# Shaping a minibinder against CqsS

The target is a sequence from the CAI-1 autoinducer sensor kinase/phosphatase CqsS of Planctomycetota, possibly a single domain of that protein.

Target sequence: MTTILLVDDHDDIRDMIARQLQQRGFAVATASNGLEAVLQTAQVAPACILMDINMPELDGIEATMQIRAADTEQRIPVIALTAYALPDDKDRALAAGCDAFLPKPVDFDQLFQQISELIGEESPQD

The binder has 66 residues, with two helices joined by a loop.

Starting sequence: SREEIEQIIEDLKKLRRLVRKEQEEFYKKYGPEDNPDPEVKEIFDAFYRIYYLIQVLISDLERQLQ

Folding the sequences together gives this model.
């Protein structure tokens, strides 16, 4: 069972996205802020992280940087979920180590395509 | 009926496109360069919720056709 970590600070949005992921056969771990995302990554070792980078407090950029600082042997793919056309978010997400970006509101078909590309393209190490 | 469900799905897809268009227009006027009036953030969040609910409904109706 492939586990996705979904990070979003809005309970209802997070639940809607999680339901769609579960319907596609993924297990879903959730976090509501950047600190929880760092802790859940360490506990769960997810196959991919969906990170809302516009969360308040410890934002998704800082959480990604902390996750990358802990990566030693296996780089966990991070998809940044960004507000449409934010001028600096893409540059900050790249600098923090995100692997892909999708504009919010996220199209679920595009999301699943991006997950498949990152998980299936990383290496054949089943 | 199957035909009625298919028509609802098509109408929801049209609504989804309209919501994205209107969210993009809203973003052009109130986007991040001026930064975050909380009321503007709440409107963006509402656009996101509506878009996601439409997609959940489409998915649920497509499952009814299976």
């Amino acid at each position: 069972m492939t586990t996705i970590l979904l990070v979003d600070d809005h309970d209802d949005i997070r639940d809607m996205i999680a339901r769609q992921l579960q319907q596609r056969g993924f297990a879903v771990a959730t976090a509501s802020n950047g600190l929880e995302a760092v802790l859940q990554t360490a506990q769960v070792a997810p196959a991919c992280i969906l990170m809302d980078i516009n969360m308040p407090e410890l934002d998704g950029i800082e959480a990604t940087m902390q996750i990358r600082a802990a990566d030693t042997e296996q780089r966990i793919p991070v998809i940044a979920l960004t507000a449409y056309a934010l001028p600096d978010d893409k540059d900050r997400a790249l600098a923090a180590g995100c692997d892909a970006f999708l504009p919010k509101p996220v199209d679920f078909d595009q999301l699943f395509q991006q997950i498949s590309e990152l998980i299936g393209e990383e290496s054949p190490q089943d | 009926s199957r035909e009625e469900i298919e028509q609802i799905i098509e109408d929801l897809k049209k609504l989804r496109r309209l919501v994205r268009k209107e969210q993009e227009e809203f973003y052009k006027k109130y986007g991040p360069e001026d930064n975050p009036d909380p009321e503007v953030k709440e409107i963006f969040d509402a656009f996101y919720r509506i878009y996601y609910l439409i997609q959940v409904l489409i998915s649920d109706l497509e499952r009814q056709l299976q």

The target site combines a helical face (D12, I13, M16, I17, Q20, Q23 and F108) with loops that include H10, A83 to A85 and K104 to D107. At the start, the binder's second helix makes most of the contacts, while its first reaches target P105, Y84 and L86.

Every structure and outcome described here is computed, and none is measured. Each trial is compared with the parent sequence, the highest-ranking design up to that point. Substitutions are always in the binder.

## R to H at position 20, P to L at 32, Y to L at 48, R to E at 49

What happens when both helices and the loop change together? The variant ranks lower. Binder R49 forms a salt bridge with target D12, whereas E49 puts a negative charge beside it, a plausible cost despite a new hydrogen bond to target H10. Binder H20 also loses the arginine's hydrogen bond to the backbone of target P105, so the blame cannot be assigned to one substitution.

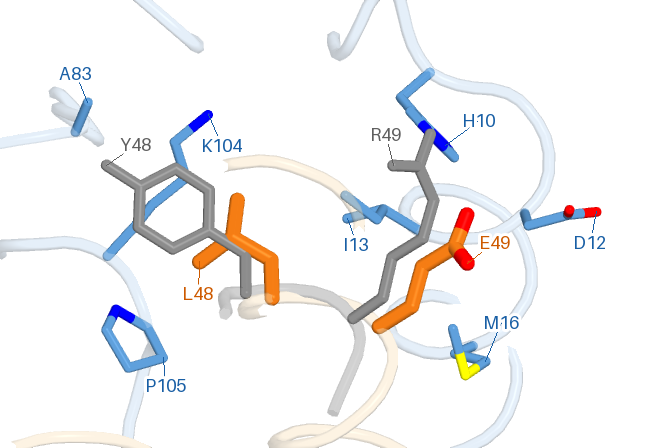
R to E at 49 and Y to L at 48 near target D12, I13 and P105, with old side chains gray, new ones orange and target residues blue. Each close-up shows one of several predicted models, with close polar atoms joined by dashes; only those that persist from model to model count as bonds in the text.

## F to H at position 44, S to T at 59

How does the second helix take this pair? The substitutions are predicted to be harmless, and the parent sequence stays. Position 44 has no lasting target contact either way. Threonine keeps a hydroxyl at 59, hydrogen bonding to target Q20 where serine bonds to target Q23.

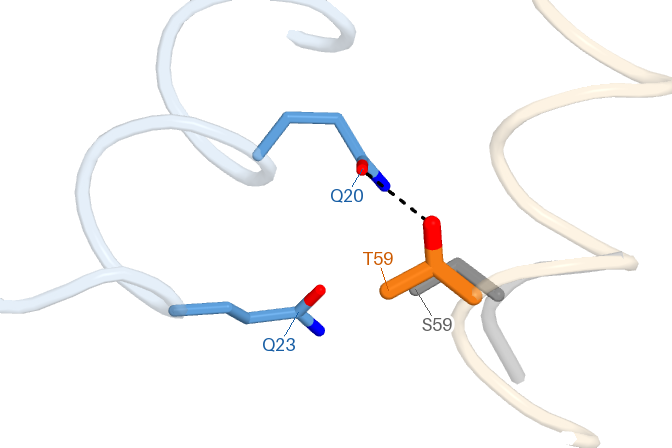
S to T at 59, with target Q20 and Q23.

## E to D at position 24, L to F at 53

Does a shorter acid in the first helix pair well with an aromatic ring in the second? The pair is predicted to be harmful. Binder D24 hydrogen bonds to target Y84, which E24 simply rests against, and F53 meets target M16 as leucine does. These contacts do not explain the decline.

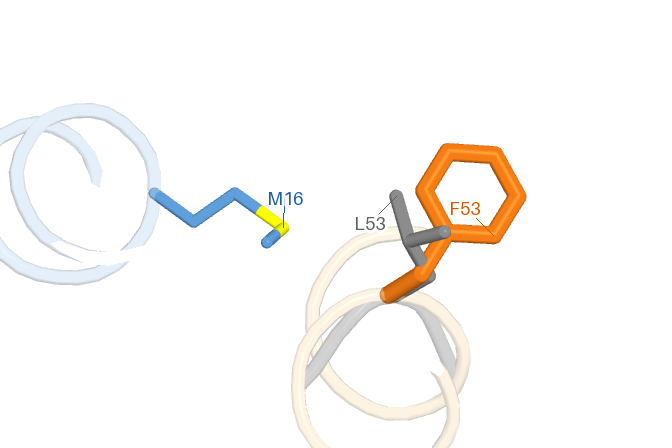
L to F at 53, with target M16.

## S to G at position 1, Y to M at 27, P to D at 36, R to N at 63

What comes of these scattered substitutions? The ranking is about level, so none is kept. Binder M27 holds the tyrosine's contact with target Y84 but gives up target L86, suggesting that a ring is dispensable here. Positions 1 and 36 make no steady contact, and 63 only grazes target Q23.

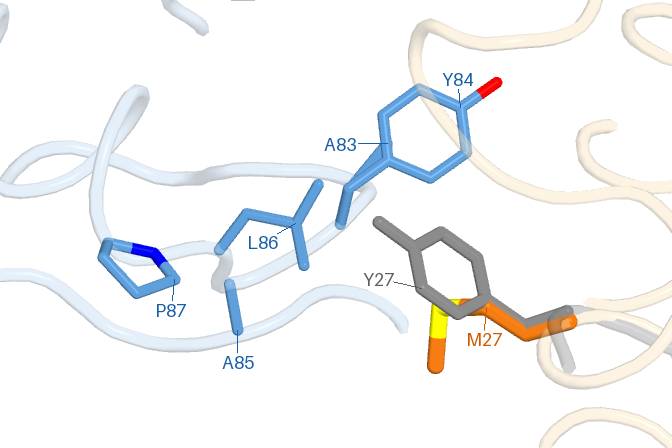
Y to M at 27, with target Y84, A85 and L86.

## R to Y at position 49, Y to A at 51

Can the second helix gain one tyrosine and give up another? The variant ranks far lower, with no reliable placement on the target. Tyrosine cannot replace the charge that R49 offers target D12, and alanine lacks the ring that Y51 lays against target P105. Either loss could matter.

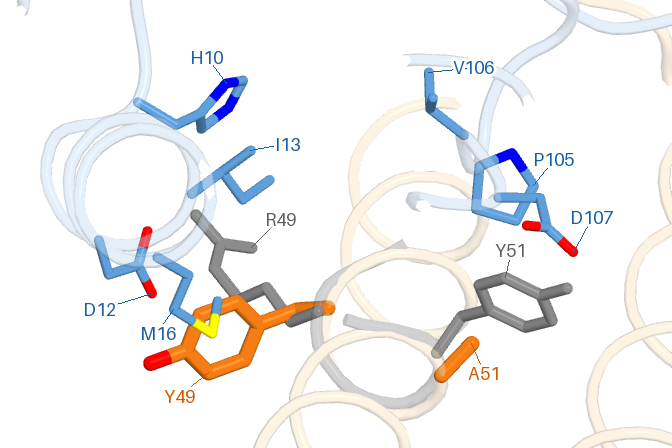
R to Y at 49 and Y to A at 51 near target D12 and P105, with the variant overlaid on the earlier pose.

## R to V at position 20, D to L at 45

What if a charged residue in each helix becomes hydrophobic? This is predicted to be helpful, and the variant becomes the parent sequence. Binder L45 lies against target H10 without the aspartate's hydrogen bond, perhaps because a nonpolar side chain suits the face of that ring. V20 lets go of target P105, and binder Q55 moves its hydrogen bonding from the backbone of target V106 and F108 to target Q20. The lost bonds appear dispensable, though neither substitution can claim the gain alone.

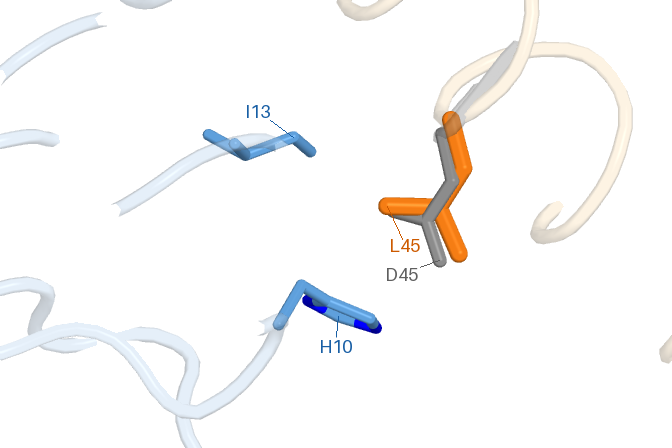
D to L at 45, with target H10 and I13.

## L to K at position 45, R to L at 63

How does the second helix fare with a positive charge moved toward its start? It ranks much lower, and the complex cannot be modelled with confidence. Lysine puts a charge where leucine covers target H10, which may be unfavorable. The simultaneous removal of R63, which lies against target Q23, leaves the cause open.

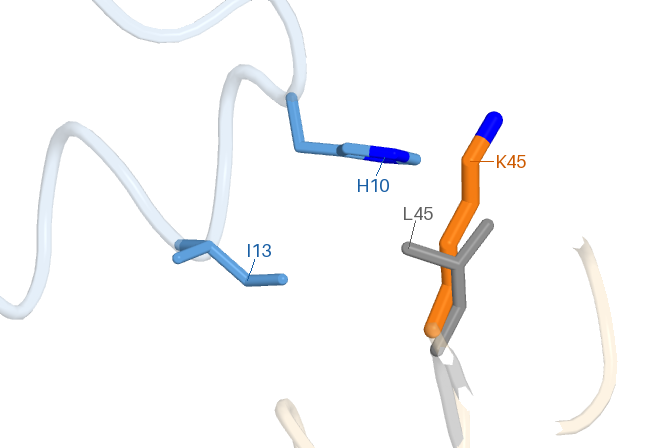
L to K at 45, with target H10 and I13.

## Y to I at position 27, D to L at 34, Y to M at 51, L to K at 53

What follows from replacing two tyrosines, a loop acid and a leucine? The set is predicted to be very harmful, leaving no dependable binding pose. In the parent sequence, 27 and 34 meet the target's Y84 to L86 stretch, Y51 meets target P105, and L53 meets target M16. Lysine beside that nonpolar methionine is one suspect, and the lost ring at 51 is another.

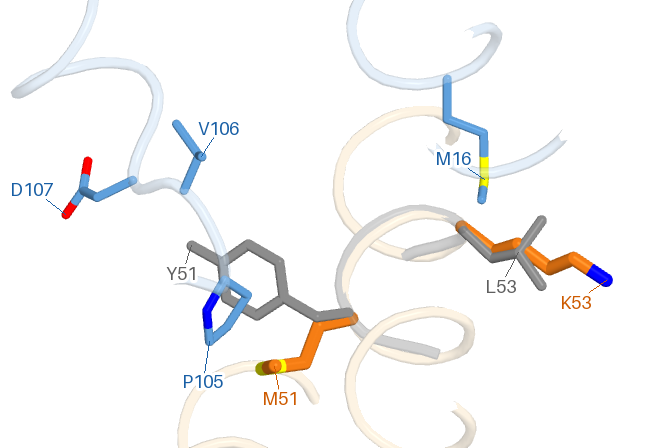
Y to M at 51 and L to K at 53 near target M16 and P105, with the variant overlaid on the earlier pose.

## Y to M at position 27, E to P at 33, V to G at 56, R to N at 63

How do a loop proline and three smaller helix residues combine? The design ranks higher and is the new parent sequence. Binder P33 touches target A83, as glutamate does, and also Y84, and its ring may stiffen the loop. M27 stays against target Y84, G56 gives up valine's packing with target M16 and R19, and N63 only brushes target Q23. M27 and N63 appeared in an earlier neutral trial, which hints at 33 or 56 as the source of the gain without proving it.

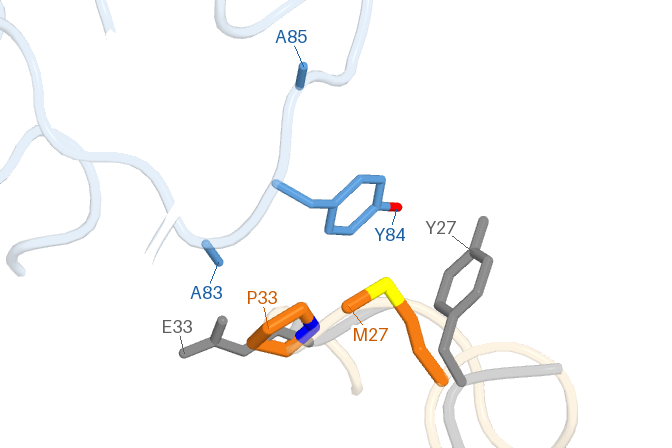
E to P at 33 and Y to M at 27, with target A83, Y84 and A85.

## G to A at position 56, S to T at 59

Do two extra methyl groups on the second helix matter? They are predicted to be harmless, but are not carried forward. Binder A56 scarcely reaches target Q20, and T59 keeps serine's hydrogen bond to Q20 while losing the one to target Q23. Nearby bonds rearrange, suggesting that this polar edge accepts several arrangements.

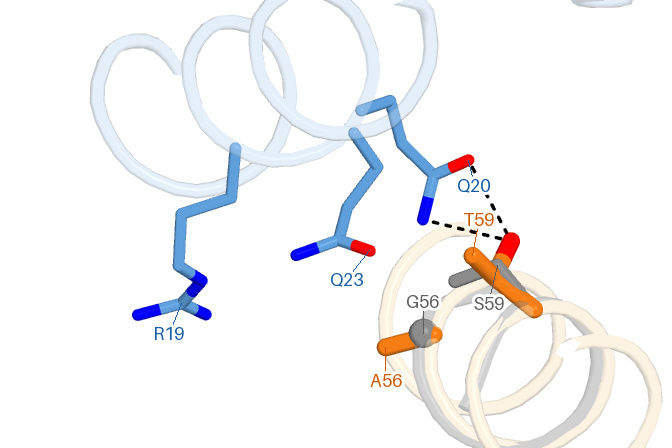
S to T at 59 and G to A at 56, with target R19, Q20 and Q23.

## Q to Y at position 23, E to Q at 24, I to V at 43, F to H at 44

What do neighboring pairs of substitutions in each helix do? The variant ranks far lower and has no trustworthy pose. Of the replaced residues, only binder Q23 touches the target, lightly, at K104 and P105. A bulky tyrosine might crowd that loop, although the other substitutions could disturb the binder's own packing.

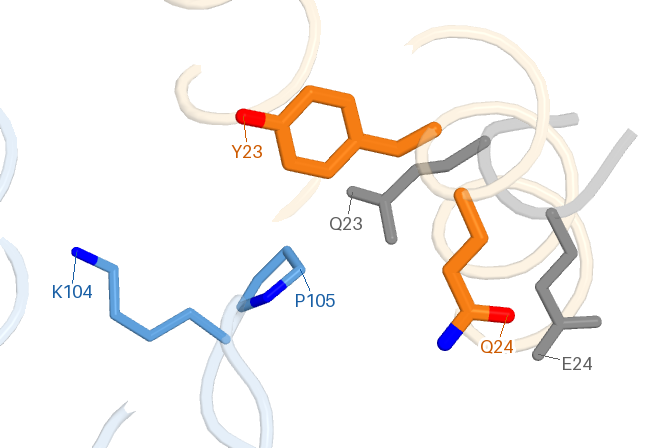
Q to Y at 23 and E to Q at 24, with target K104 and P105.

## Q to Y at position 23, P to K at 32, D to Q at 60

How does that tyrosine behave in different company? This set is also predicted to be very harmful, with no confident placement. The repeat adds suspicion to Y23. However, the variant also removes a loop proline and the acid at 60, which forms a salt bridge with target R19 and a hydrogen bond with target Q23.

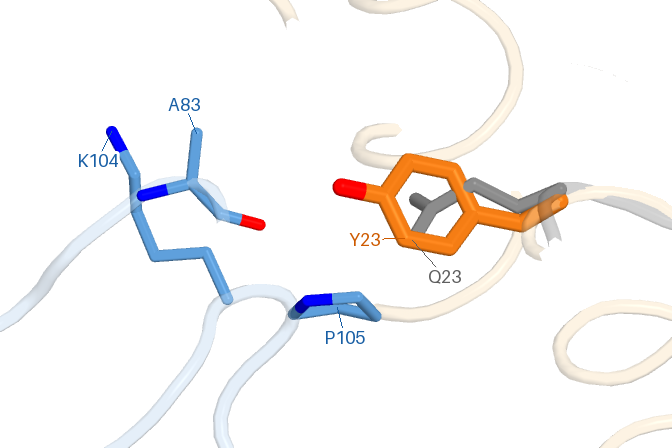
Q to Y at 23 near target A83, K104 and P105, with the variant overlaid on the earlier pose.

## L to Q at position 45, Y to Q at 48, S to T at 59, D to Y at 60

What happens with these substitutions along the second helix? The ranking falls much lower. Binder Q45 still meets target H10, but Q48 loses the tyrosine's contact with target P105, and Y60 loses the aspartate's links to target R19 and Q23. Since T59 is tolerated in other trials, the remaining substitutions are likelier causes.

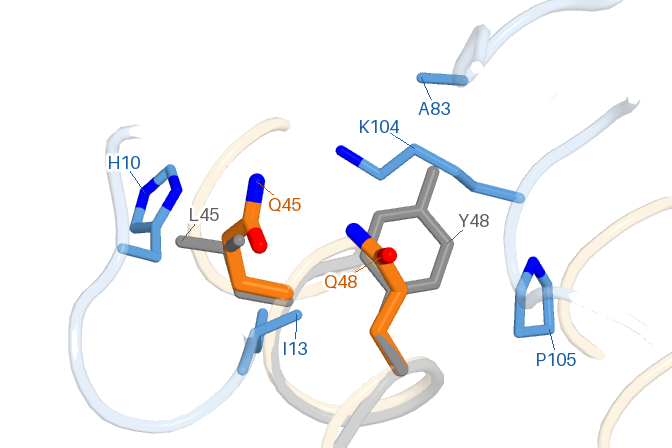
Y to Q at 48 and L to Q at 45, with target H10, I13, K104 and P105.

## Y to D at position 48, Q to L at 55

Can the second helix take an acid at one position and a leucine at another? The pair is predicted to be very harmful, and no reliable complex emerges. Aspartate is a short, charged replacement for a ring spanning target I13, K104 and P105. Leucine, meanwhile, cannot make the hydrogen bond from Q55 to target Q20.

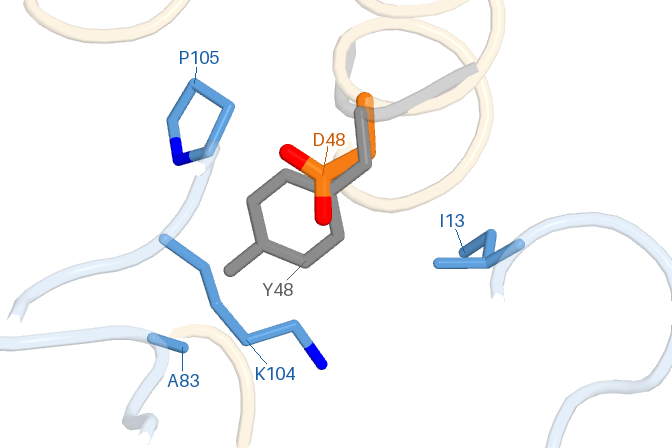
Y to D at 48, with target I13, K104 and P105.

## S to G at position 1, E to K at 25, P to D at 36

What about changing the N-terminus, the first helix and the loop? The variant ranks higher and takes over as the parent sequence. None of these positions has a steady target contact before or after, so the interface does not explain the gain. An effect on the binder's own fold or charge is possible.

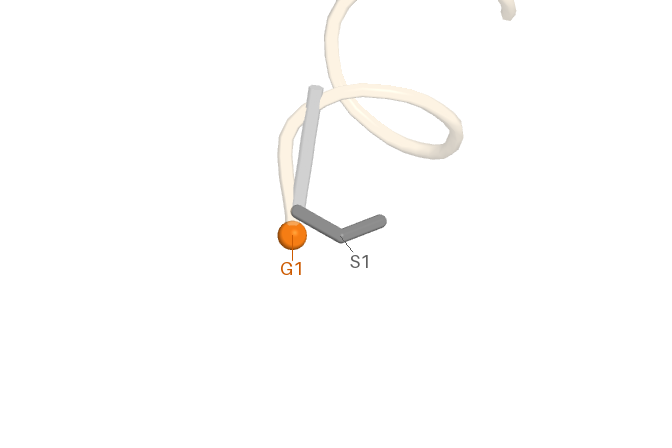
S to G at 1, with no target residue close enough to draw.

## Q to R at position 23, R to Y at 49, L to F at 53

How does the design respond to a new arginine and two new rings? It ranks far lower. Binder R23 gains a hydrogen bond to the backbone of target A83, but Y49 reduces the salt bridge with target D12 to a hydrogen bond, and F53 hardly reaches target M16. The new bonds seem unable to offset the lost charge pairing and packing.

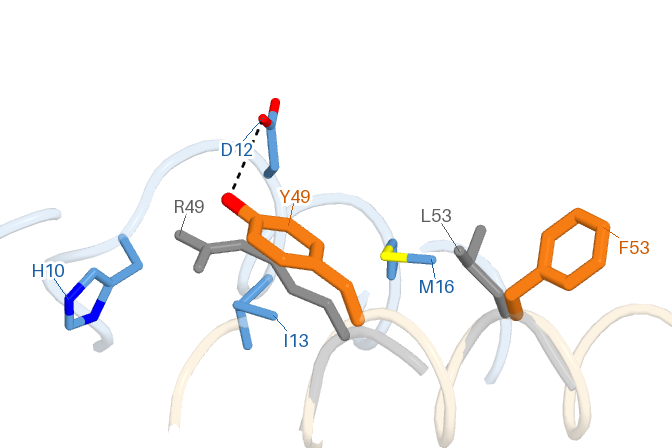
R to Y at 49 and L to F at 53, with target D12, I13 and M16.

## P to V at position 33, K to S at 41, Y to M at 48, S to H at 59

What is the effect of these substitutions in the loop and second helix? Together they are predicted to be very harmful. Binder V33 loses the proline's contact with target A83, and S41 loses a faint one with target H10. M48 no longer reaches target I13, and H59 bonds to target Q23 but not Q20. Several modest losses may be adding up.

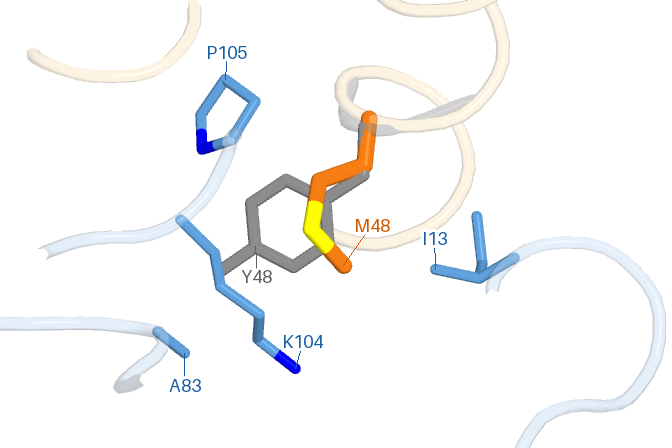
Y to M at 48, with target I13, K104 and P105.

## Q to M at position 23, N to F at 35, R to E at 49, Y to E at 51

What if the second helix gains two acids while the first helix and loop gain hydrophobic residues? The design ranks much lower and adopts a different pose. Binder E49 pairs with target R19 in place of D12, and E51 leaves target P105 and V106 for F108. F35 settles against target H10, I13 and K104. These fresh contacts appear to be poor replacements for the original arrangement.

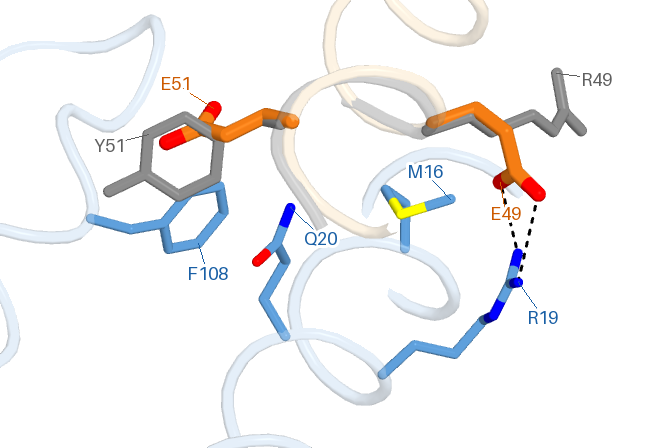
R to E at 49 and Y to E at 51 near target M16, R19 and F108, with the old binder overlaid on the new pose.

## L to S at position 45, R to H at 49, Y to W at 52, Q to N at 66

How does a larger ring fare alongside three smaller side chains? The set is predicted to be very harmful, and its placement is uncertain. Binder Y52 sits among target I13, M16, I17, P105, V106 and F108 and hydrogen bonds to the V106 backbone. Tryptophan lacks that hydroxyl and may not fit, but the losses of L45 and R49 could matter as much.

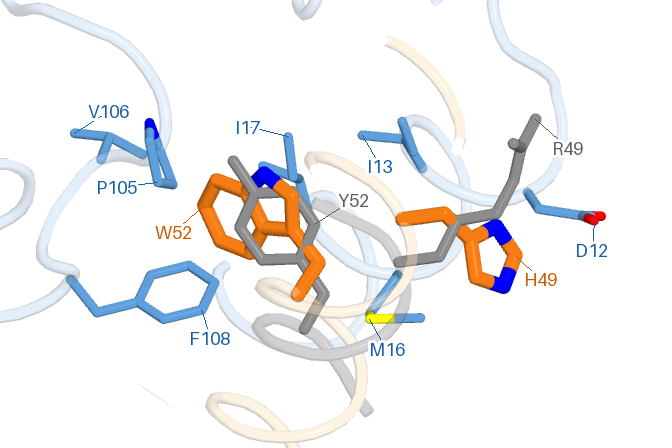
Y to W at 52 and R to H at 49, with target D12, I13, M16, V106 and F108.

## What the predictions favor for this target

The best design carries G1, V20, K25, M27, P33, D36, L45, G56 and N63. It ranks far higher than the start, and its predicted interface is confident.

Final sequence: GREEIEQIIEDLKKLRRLVVKEQEKFMKKYGPPDNDDPEVKEIFLAFYRIYYLIQGLISDLENQLQ

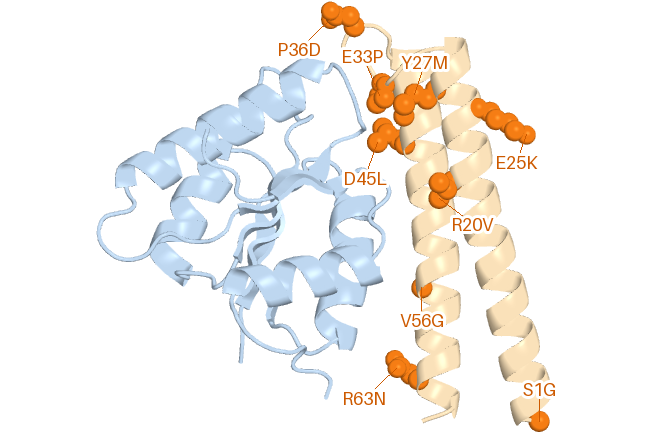
The final complex, with the target pale blue, the binder pale orange and side chains that differ from the start as orange spheres.

The predictions favor a tyrosine-rich helix across the target's hydrophobic patch. Binder Y52 occupies the center and bonds to the backbone of target V106, while Y48 and Y51 flank target P105. Around them, the favored residues are R49 opposite target D12, L45 against target H10 and L53 against target M16.

At one edge, polar binder residues Q55, S59 and D60 suit target Q20 and Q23, with threonine tolerated at 59 and a very small residue sufficient at 56. At the other, binder M27, P32 and P33 offer nonpolar contact to target A83 through A85.

The predictions argue against replacing the three tyrosines or R49, putting an acid next to target D12, placing lysine at 45 or 53 or phenylalanine at 53, and exchanging binder Q23 for tyrosine, arginine or methionine. Every trial changes several residues, so these preferences are inferred from combinations.